User: What surface does this nanobody cover on its target, a YdhG-like domain-containing protein from Tissierella?

Target: MQESVKLKTIDEYIGTCSEEIQPKLRKLRQIILDASPELTEKISWNMPTFYFKGNVIHFAAHKRHIGLYCGAETVKVFSNILHSYKTSNGTIQISNDRELDIDLIQNIVRFNIEGNRNK

Starting nanobody: EVQLQASGGGLVQAGGSLRLSCAASGSILSVYGMAWYRQSPGKERELVAKSMDGDTDYADSVKGRFTISNDAAKNTVDLQMNSLKPEDTAVYYCNALVEVEDGGGFELEEVWGQGTQVTVSS

Structure prediction before any mutation:
């Protein structure tokens, strides 16, 4: 049923997630927005998406983690301080049990904002 | 340009098995997720199975009978379909979310395959 409804806002997306993770998703959203007043919000591929002259970051809730999708170059650039996270090309997994690292997330967001600024 | 090629459909008797395969090709930096959908005549397209970020998810109607698997090195996703029933008859579509190279930016693209017919006779 939920797959047939096109989500329009990040609040709608969060409302489809388990109640246990919803506060953490709201906190993650605010951490991202606080990185820069230049960001706008949208939904792409049924995921929260943050935009400035191009995509900056997406996130999605999974069974045991939140996925941050920030791009292959960015994961490579930040690899030295991501060693305690499970990562792949373009993705960072934040275990549901792990507290959100505000400085890390905002540094990633700002890095991608600057990457798009020349667009 | 990214393209998905789906294969493996066909005609099978109830209780039988089929394996669908989908391969992504083109200028792909990363594959974020791959999924199988299906559409029966007169019905809306529905999610069958999804593999993303190390997690798999299945429609209730196929749990225990279908298994999604992916090979990140080959950018492929397979759907092993066992204990097939007539109600599994549908066109099966693969779908992917990929990161593409776009002039030095972070760009995600959703791509759909053509579809492959699966017919399960009683």
């Amino acid at each position: 049923m939920q797959e047939s409804v096109k989500l329009k806002t990040i609040d709608e997306y969060i409302g489809t997630c388990s109640e246990e993770i919803q506060p953490k998703l709201r906190k993650l959203r605010q951490i991202i927005l606080d990185a820069s007043p230049e960001l706008t919000e949208k939904i792409s591929w049924n995921m929260p998406t943050f935009y400035f002259k191009g995509n900056v970051i997406h996130f999605a809730a999974h069974k045991r983690h939140i996925g941050l999708y920030c791009g292959a170059e960015t994961v490579k650039v930040f690899s030295n301080i991501l060693h305690s996270y499970k990562t792949s090309n373009g993705t960072i997994q934040i275990s549901n049990d792990r507290e959100l690292d505000i400085d890390l997330i905002q540094n990633i967001v700002r890095f991608n904002i600057e990457g798009n600024r020349n667009k | 340009e990214v393209q998905l090629q789906a294969s493996g459909g066909g005609l099978v008797q109830a209780g039988g098995s089929l394996r669908l395969s989908c391969a992504a090709s083109g200028s792909i930096l990363s594959v974020y997720g791959m999924a199988w959908y299906r559409q029966s005549p007169g019905k809306e397209r529905e999610l069958v199975a999804k593999s993303m970020d190390g997690d798999t998810d299945y429609a209730d109607s196929v749990k225990g009978r279908f298994t999604i698997s992916n090979d990140a090195a080959k950018n492929t996703v397979d759907l092993q379909m066992n204990s097939l029933k007539p109600e599994d008859t549908a066109v099966y579509y693969c779908n992917a979310l990929v990161e593409v190279e776009d002039g030095g930016g972070f760009e995600l693209e959703e791509v759909w395959g053509q579809g492959t017919q699966v017919t399960v006779s009683s």

Expert: It covers strands bearing target M47, H58, H65, Y69 and Q93, and loops bearing W45, H62, K63 and N89. Numbering is sequential along each chain, not an antibody scheme. Every structure and outcome here is computed, with no binding measurements behind it.

User: What does the first step, D55T/E99D, do to the binder?

Expert: Predicted binding is weaker, so the start remains the baseline. Binder D55 and E99 hydrogen-bond to the backbones of target K63 and A72, respectively. Both bonds disappear, perhaps because the replacements are too short to reach.

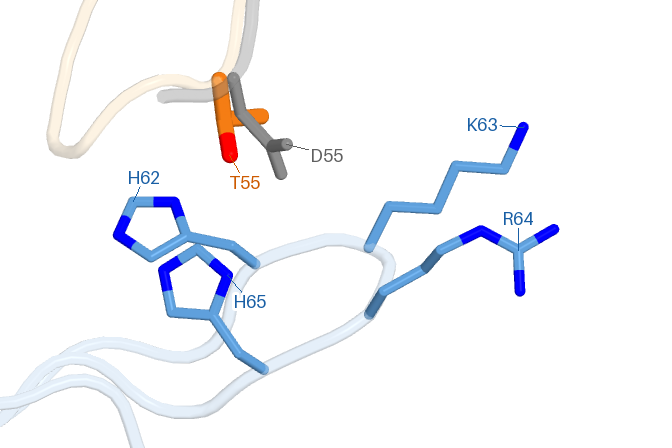
D55T near target H62, K63 and H65, with the old side chain gray, the new one orange and target residues blue. Only one of the repeated predictions is pictured each time, with dashes for its possible hydrogen bonds; some don't hold up in repeat predictions, and the text doesn't count them.

User: And L108I?

Expert: The prediction is essentially unchanged, and the baseline stays. Either isomer rests against target H58, although binder Y32 and D53 each lose a hydrogen bond.

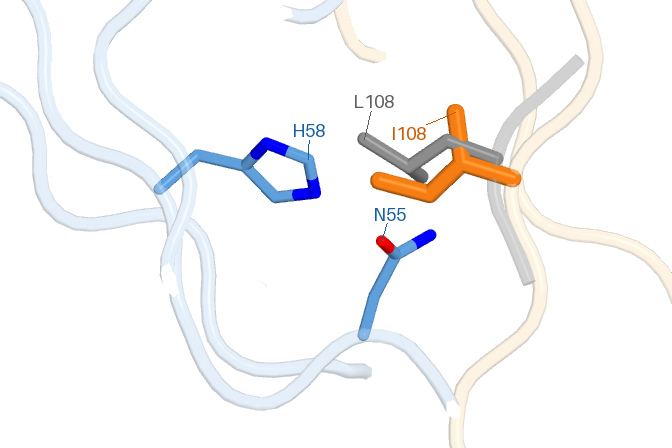
L108I beside target N55 and H58.

User: How does Y32R/G105M/F106Y fare?

Expert: It is heavily disfavored by the calculation, which finds no reliable pose. In the baseline, binder Y32 lies against target Y69, G90 and T91, while binder F106 nestles among target N55, V56, H58 and Y69 through G71. Added charge or bulk may disrupt these fits, but the effects cannot be separated.

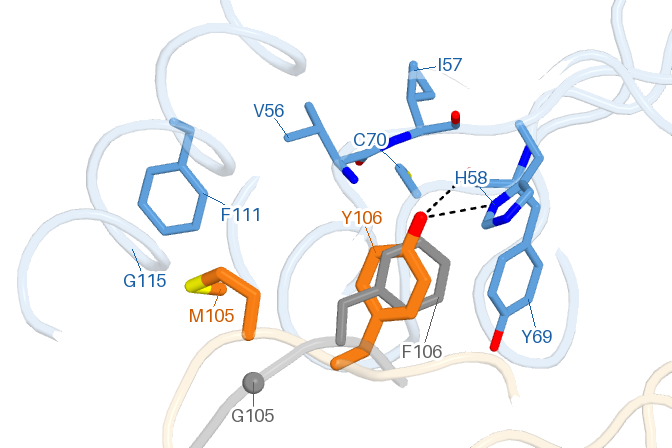
F106Y and G105M with target V56, H58, Y69 and F111.

User: What about M52F?

Expert: The modelled interaction gets stronger, making this the baseline. Phenylalanine keeps methionine's contacts with target M47, H62 and Y69 and gives up W45, which binder L108 now touches. A rigid ring plausibly suits these largely aromatic neighbors better than a flexible chain.

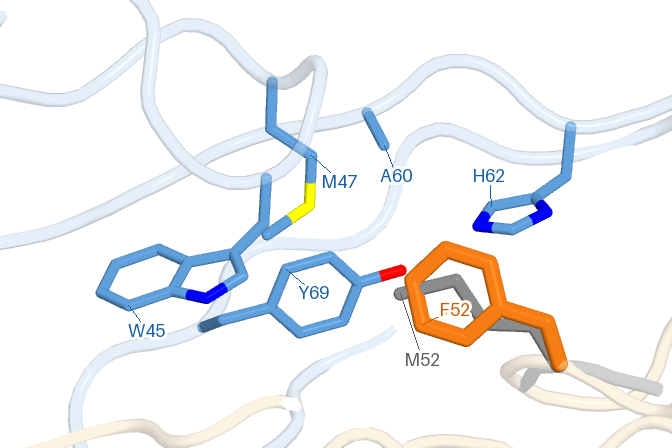
M52F among target W45, M47, H62 and Y69.

User: What happens with F52L/D53L?

Expert: It comes out far behind in the prediction, and its placement is uncertain. Besides removing that ring, it removes the carboxylate through which binder D53 hydrogen-bonds to target H65, Y69 and Q93. A leucine side chain cannot make such bonds.

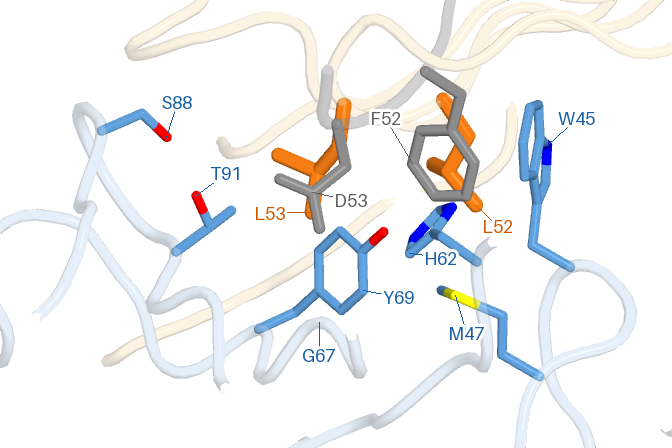
D53L and F52L near target M47, H62, Y69 and T91.

User: And D102S/G104N?

Expert: This pair is predicted to stabilize the complex and is carried forward. Binder G104 only grazes target K119, whereas N104 hydrogen-bonds to it through its backbone. Binder position 102 has no lasting contact either way, though removing its charge could also contribute.

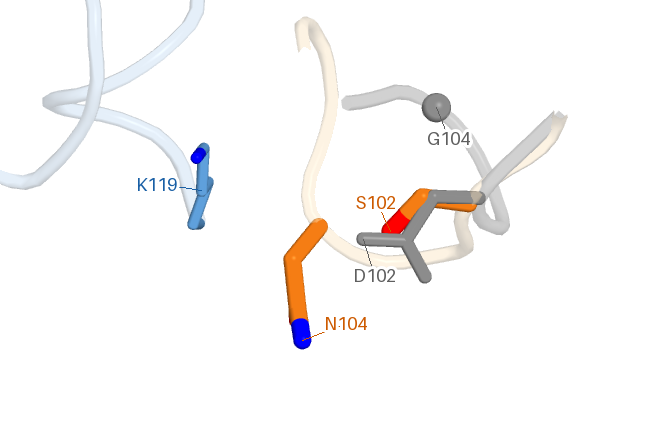
G104N and D102S near target K119, with the old binder laid onto the new pose.

User: What does Y32N/F52T/D57Y do?

Expert: Predicted binding is much weaker, with no trustworthy pose. Small polar groups replace two rings that touch target Y69, and binder D57 no longer supplies its salt bridge to target K63. Any of these losses could matter.

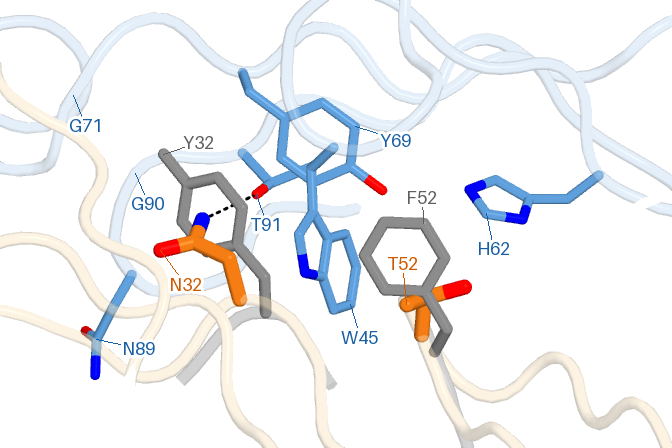
Y32N and F52T around target H62, Y69 and T91.

User: How about N95Y/E101K/L108I?

Expert: It comes out ahead in the prediction and becomes the baseline. Binder Y95 and K101 make no persistent contact, and I108 touches target W45 and H58 as leucine does. The backbone of binder F106 gains a hydrogen bond to target N55, while binder Y32 loses one to target G90. These contacts do not clearly explain the gain.

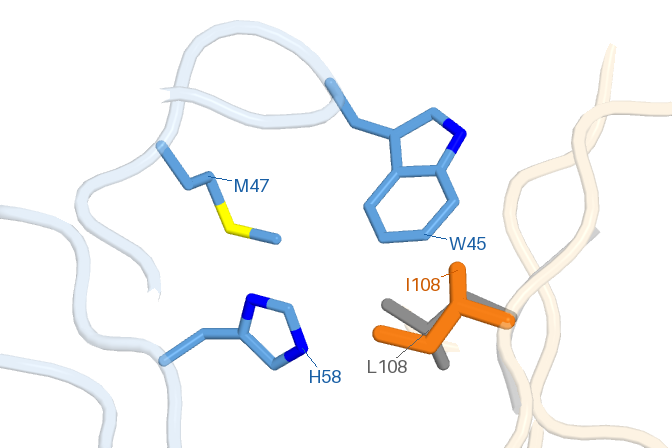
L108I against target W45, M47 and H58.

User: And L97I/N104T/F106L?

Expert: The modelled interaction gets weaker. Binder I97 still touches target W45, but T104 lacks the bond to target K119, and L106 loses target V56, Y69 and G71 along with the bond to N55. Leucine probably fills the ring's site incompletely, though this step does not isolate it.

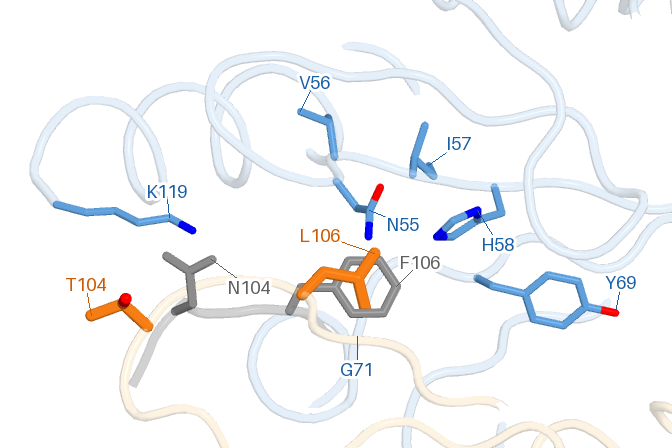
F106L and N104T with target N55, H58, Y69 and K119.

User: What comes of S30Q/D57S/F106H?

Expert: It is predicted to destabilize the complex greatly. Binder Q30 gains a hydrogen bond to target N89, but the salt bridge to target K63 goes, and binder H106 touches only target G71 and E73. The nanobody shifts, parting its D53 from target H65. Histidine may be too polar to replace phenylalanine here.

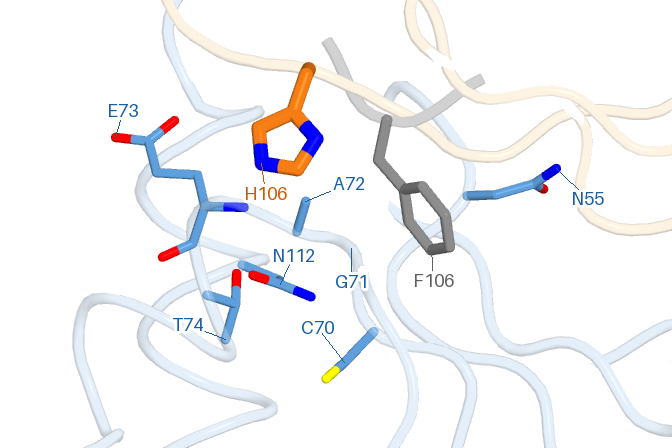
F106H near target N55, C70, G71 and E73.

User: What about E107H alone?

Expert: It is disfavored by the calculation. Glutamate merely brushes target N55, and histidine target K119. However, binder N104 and F106 lose their backbone hydrogen bonds, suggesting an indirect effect on how CDR3 sits.

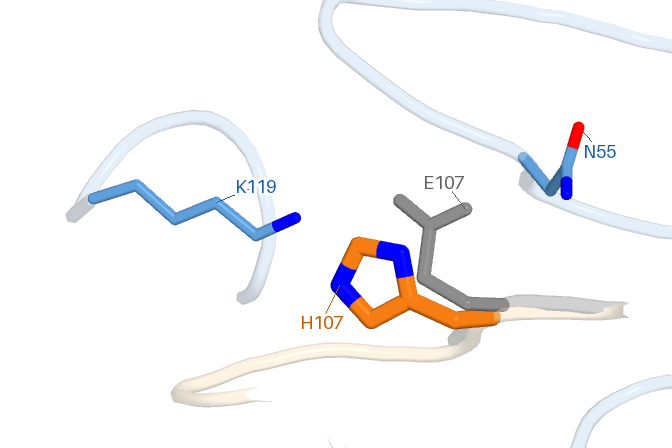
E107H with target N55 and K119.

User: And L29F/D55S/D57Q?

Expert: This step falls far behind in the prediction. Binder position 29 trades its backbone bond to target N89 for contact with A72. Binder positions 55, 56 and 57 all lose their polar links to target K63, a likely part of the cost.

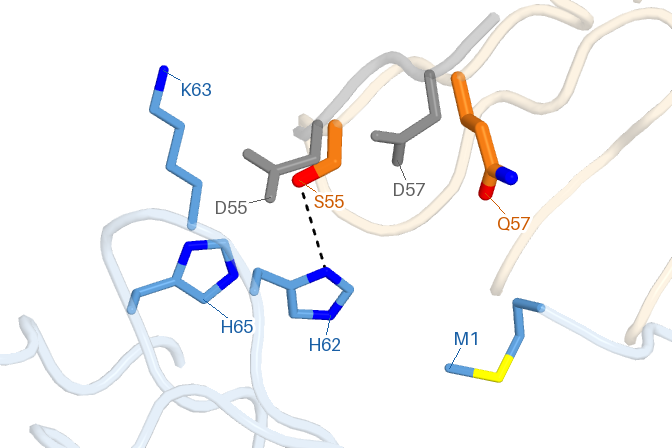
D55S and D57Q beside target H62, K63 and H65.

User: How does Y32K do?

Expert: Predicted binding is far weaker. Lysine hydrogen-bonds to target N89 and T91 but abandons Y69, and backbone bonds from binder D53, N104 and F106 are lost. New polar contacts apparently cannot replace the ring's packing.

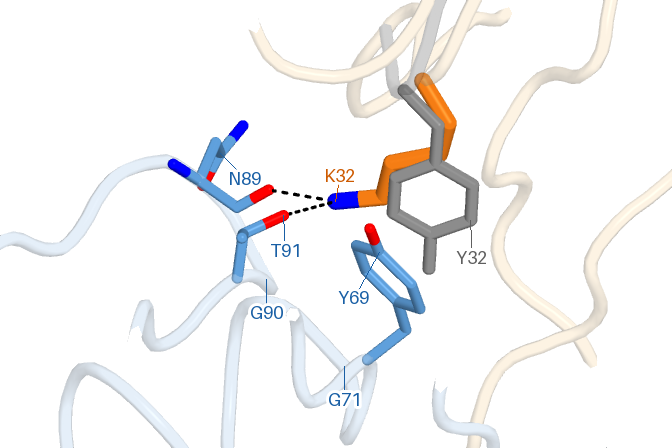
Y32K near target Y69, N89 and T91.

User: And F106Q?

Expert: The calculation strongly disfavors it. Of the ring's broad set of contacts, glutamine retains only target C70. As a lone substitution, it points to a need for a large hydrophobic group here.

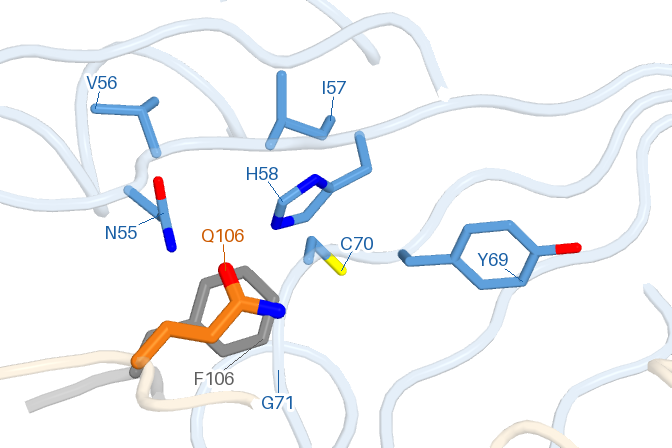
F106Q among target V56, H58, Y69 and C70.

User: What happens with D53R/F106I?

Expert: The modelled interaction gets much weaker, and no dependable pose emerges. Arginine puts a long cation where a short anion fits, and isoleucine removes the ring. Either could be responsible.

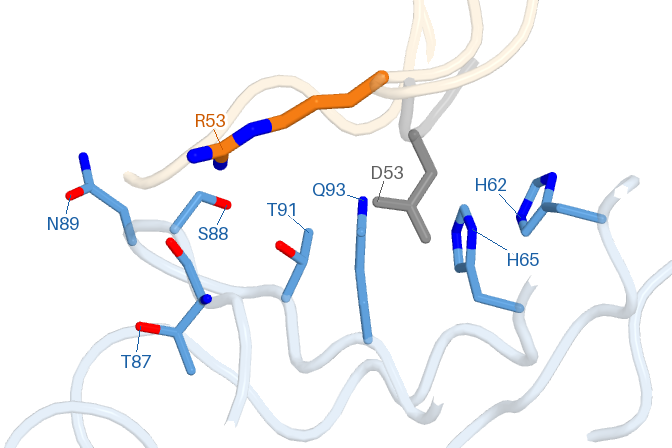
D53R near target H62, H65 and Q93, with the variant laid onto the earlier design's pose.

User: What about N104S/I108V?

Expert: It comes out about level in the prediction and is not retained. Binder V108 still reaches target W45 and H58. Binder S104 bonds to the backbone of target G115, while binder S102 takes over the bond to target K119, possibly compensating.

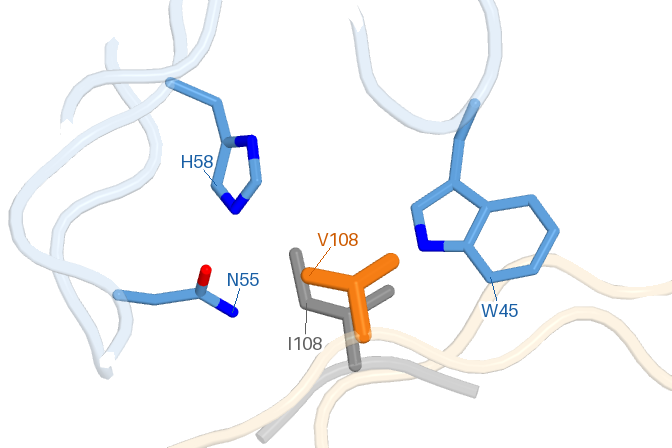
I108V beside target W45, N55 and H58.

User: And D53L by itself?

Expert: It is predicted to destabilize the complex severely. Leucine touches target H62, Y69 and T91 but makes none of aspartate's hydrogen bonds, and neighboring binder F52 loses its packing. The polar network seems to hold this part of CDR2 in place.

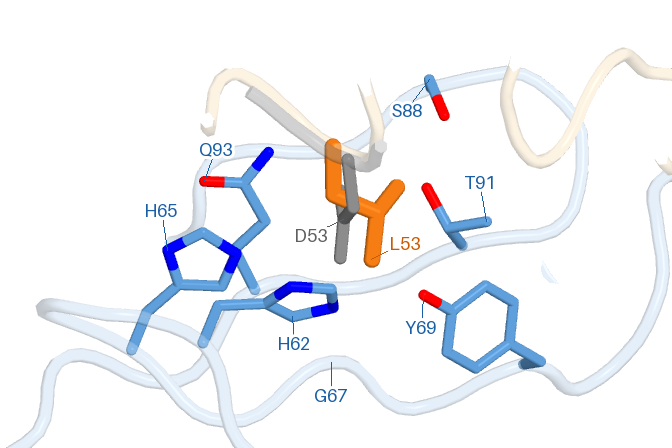
D53L among target H62, H65, Y69 and Q93.

User: How does K50I/Y58F/E99L fare?

Expert: Predicted binding is much weaker, and the nanobody cannot be placed reliably. Binder K50 and Y58 have no stable target contact in the baseline, while E99 bonds to the backbone of target A72. Losing that bond may matter, as may changes within the nanobody.

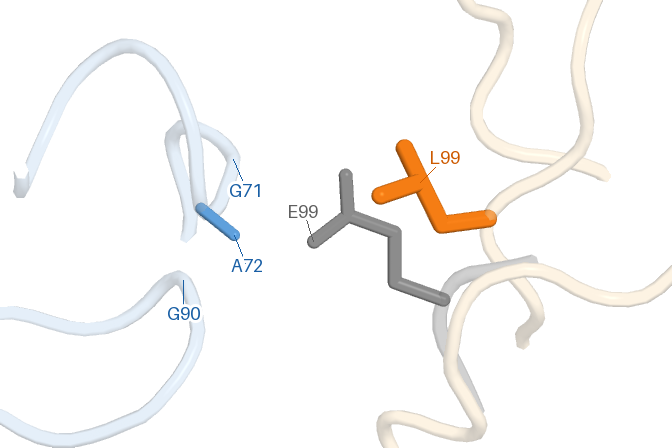
E99L near target G71, A72 and G90.

User: Which design is best overall?

Expert: The baseline carrying M52F/N95Y/E101K/D102S/G104N/L108I. Its predicted binding is far stronger than the start's, and its interface is modelled with confidence.

Final nanobody: EVQLQASGGGLVQAGGSLRLSCAASGSILSVYGMAWYRQSPGKERELVAKSFDGDTDYADSVKGRFTISNDAAKNTVDLQMNSLKPEDTAVYYCYALVEVKSGNGFEIEEVWGQGTQVTVSS

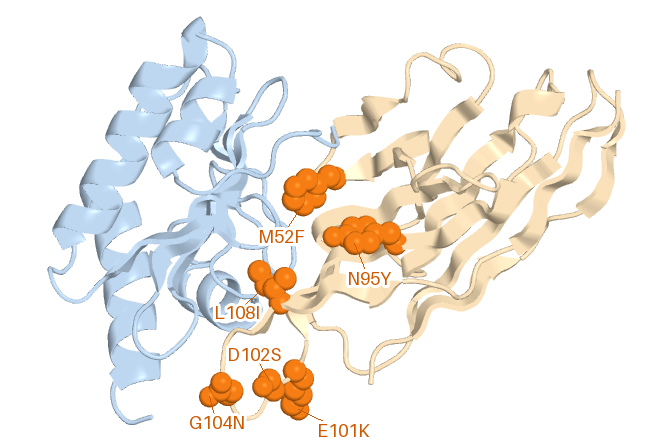
The final complex, with the target pale blue, the binder pale orange and side chains that differ from the start as orange spheres.

User: What does this target want from a binder?

Expert: The predictions favor aromatic rings at binder positions 32, 52 and 106 around target Y69, with tyrosine at the first and phenylalanine at the others. They also favor binder D53, hydrogen-bonded to target H65, Y69 and Q93. Combined substitutions suggest, less directly, keeping binder D55 and D57 beside target K63, and binder E99 beside target A72. Binder position 108 tolerates leucine, isoleucine or valine against target W45 and H58.

The calculation argues against exchanging those rings for flexible polar chains or making binder position 53 hydrophobic. Even a peripheral substitution such as E107H can weaken predicted binding, so it is worth checking what the neighboring residues lose.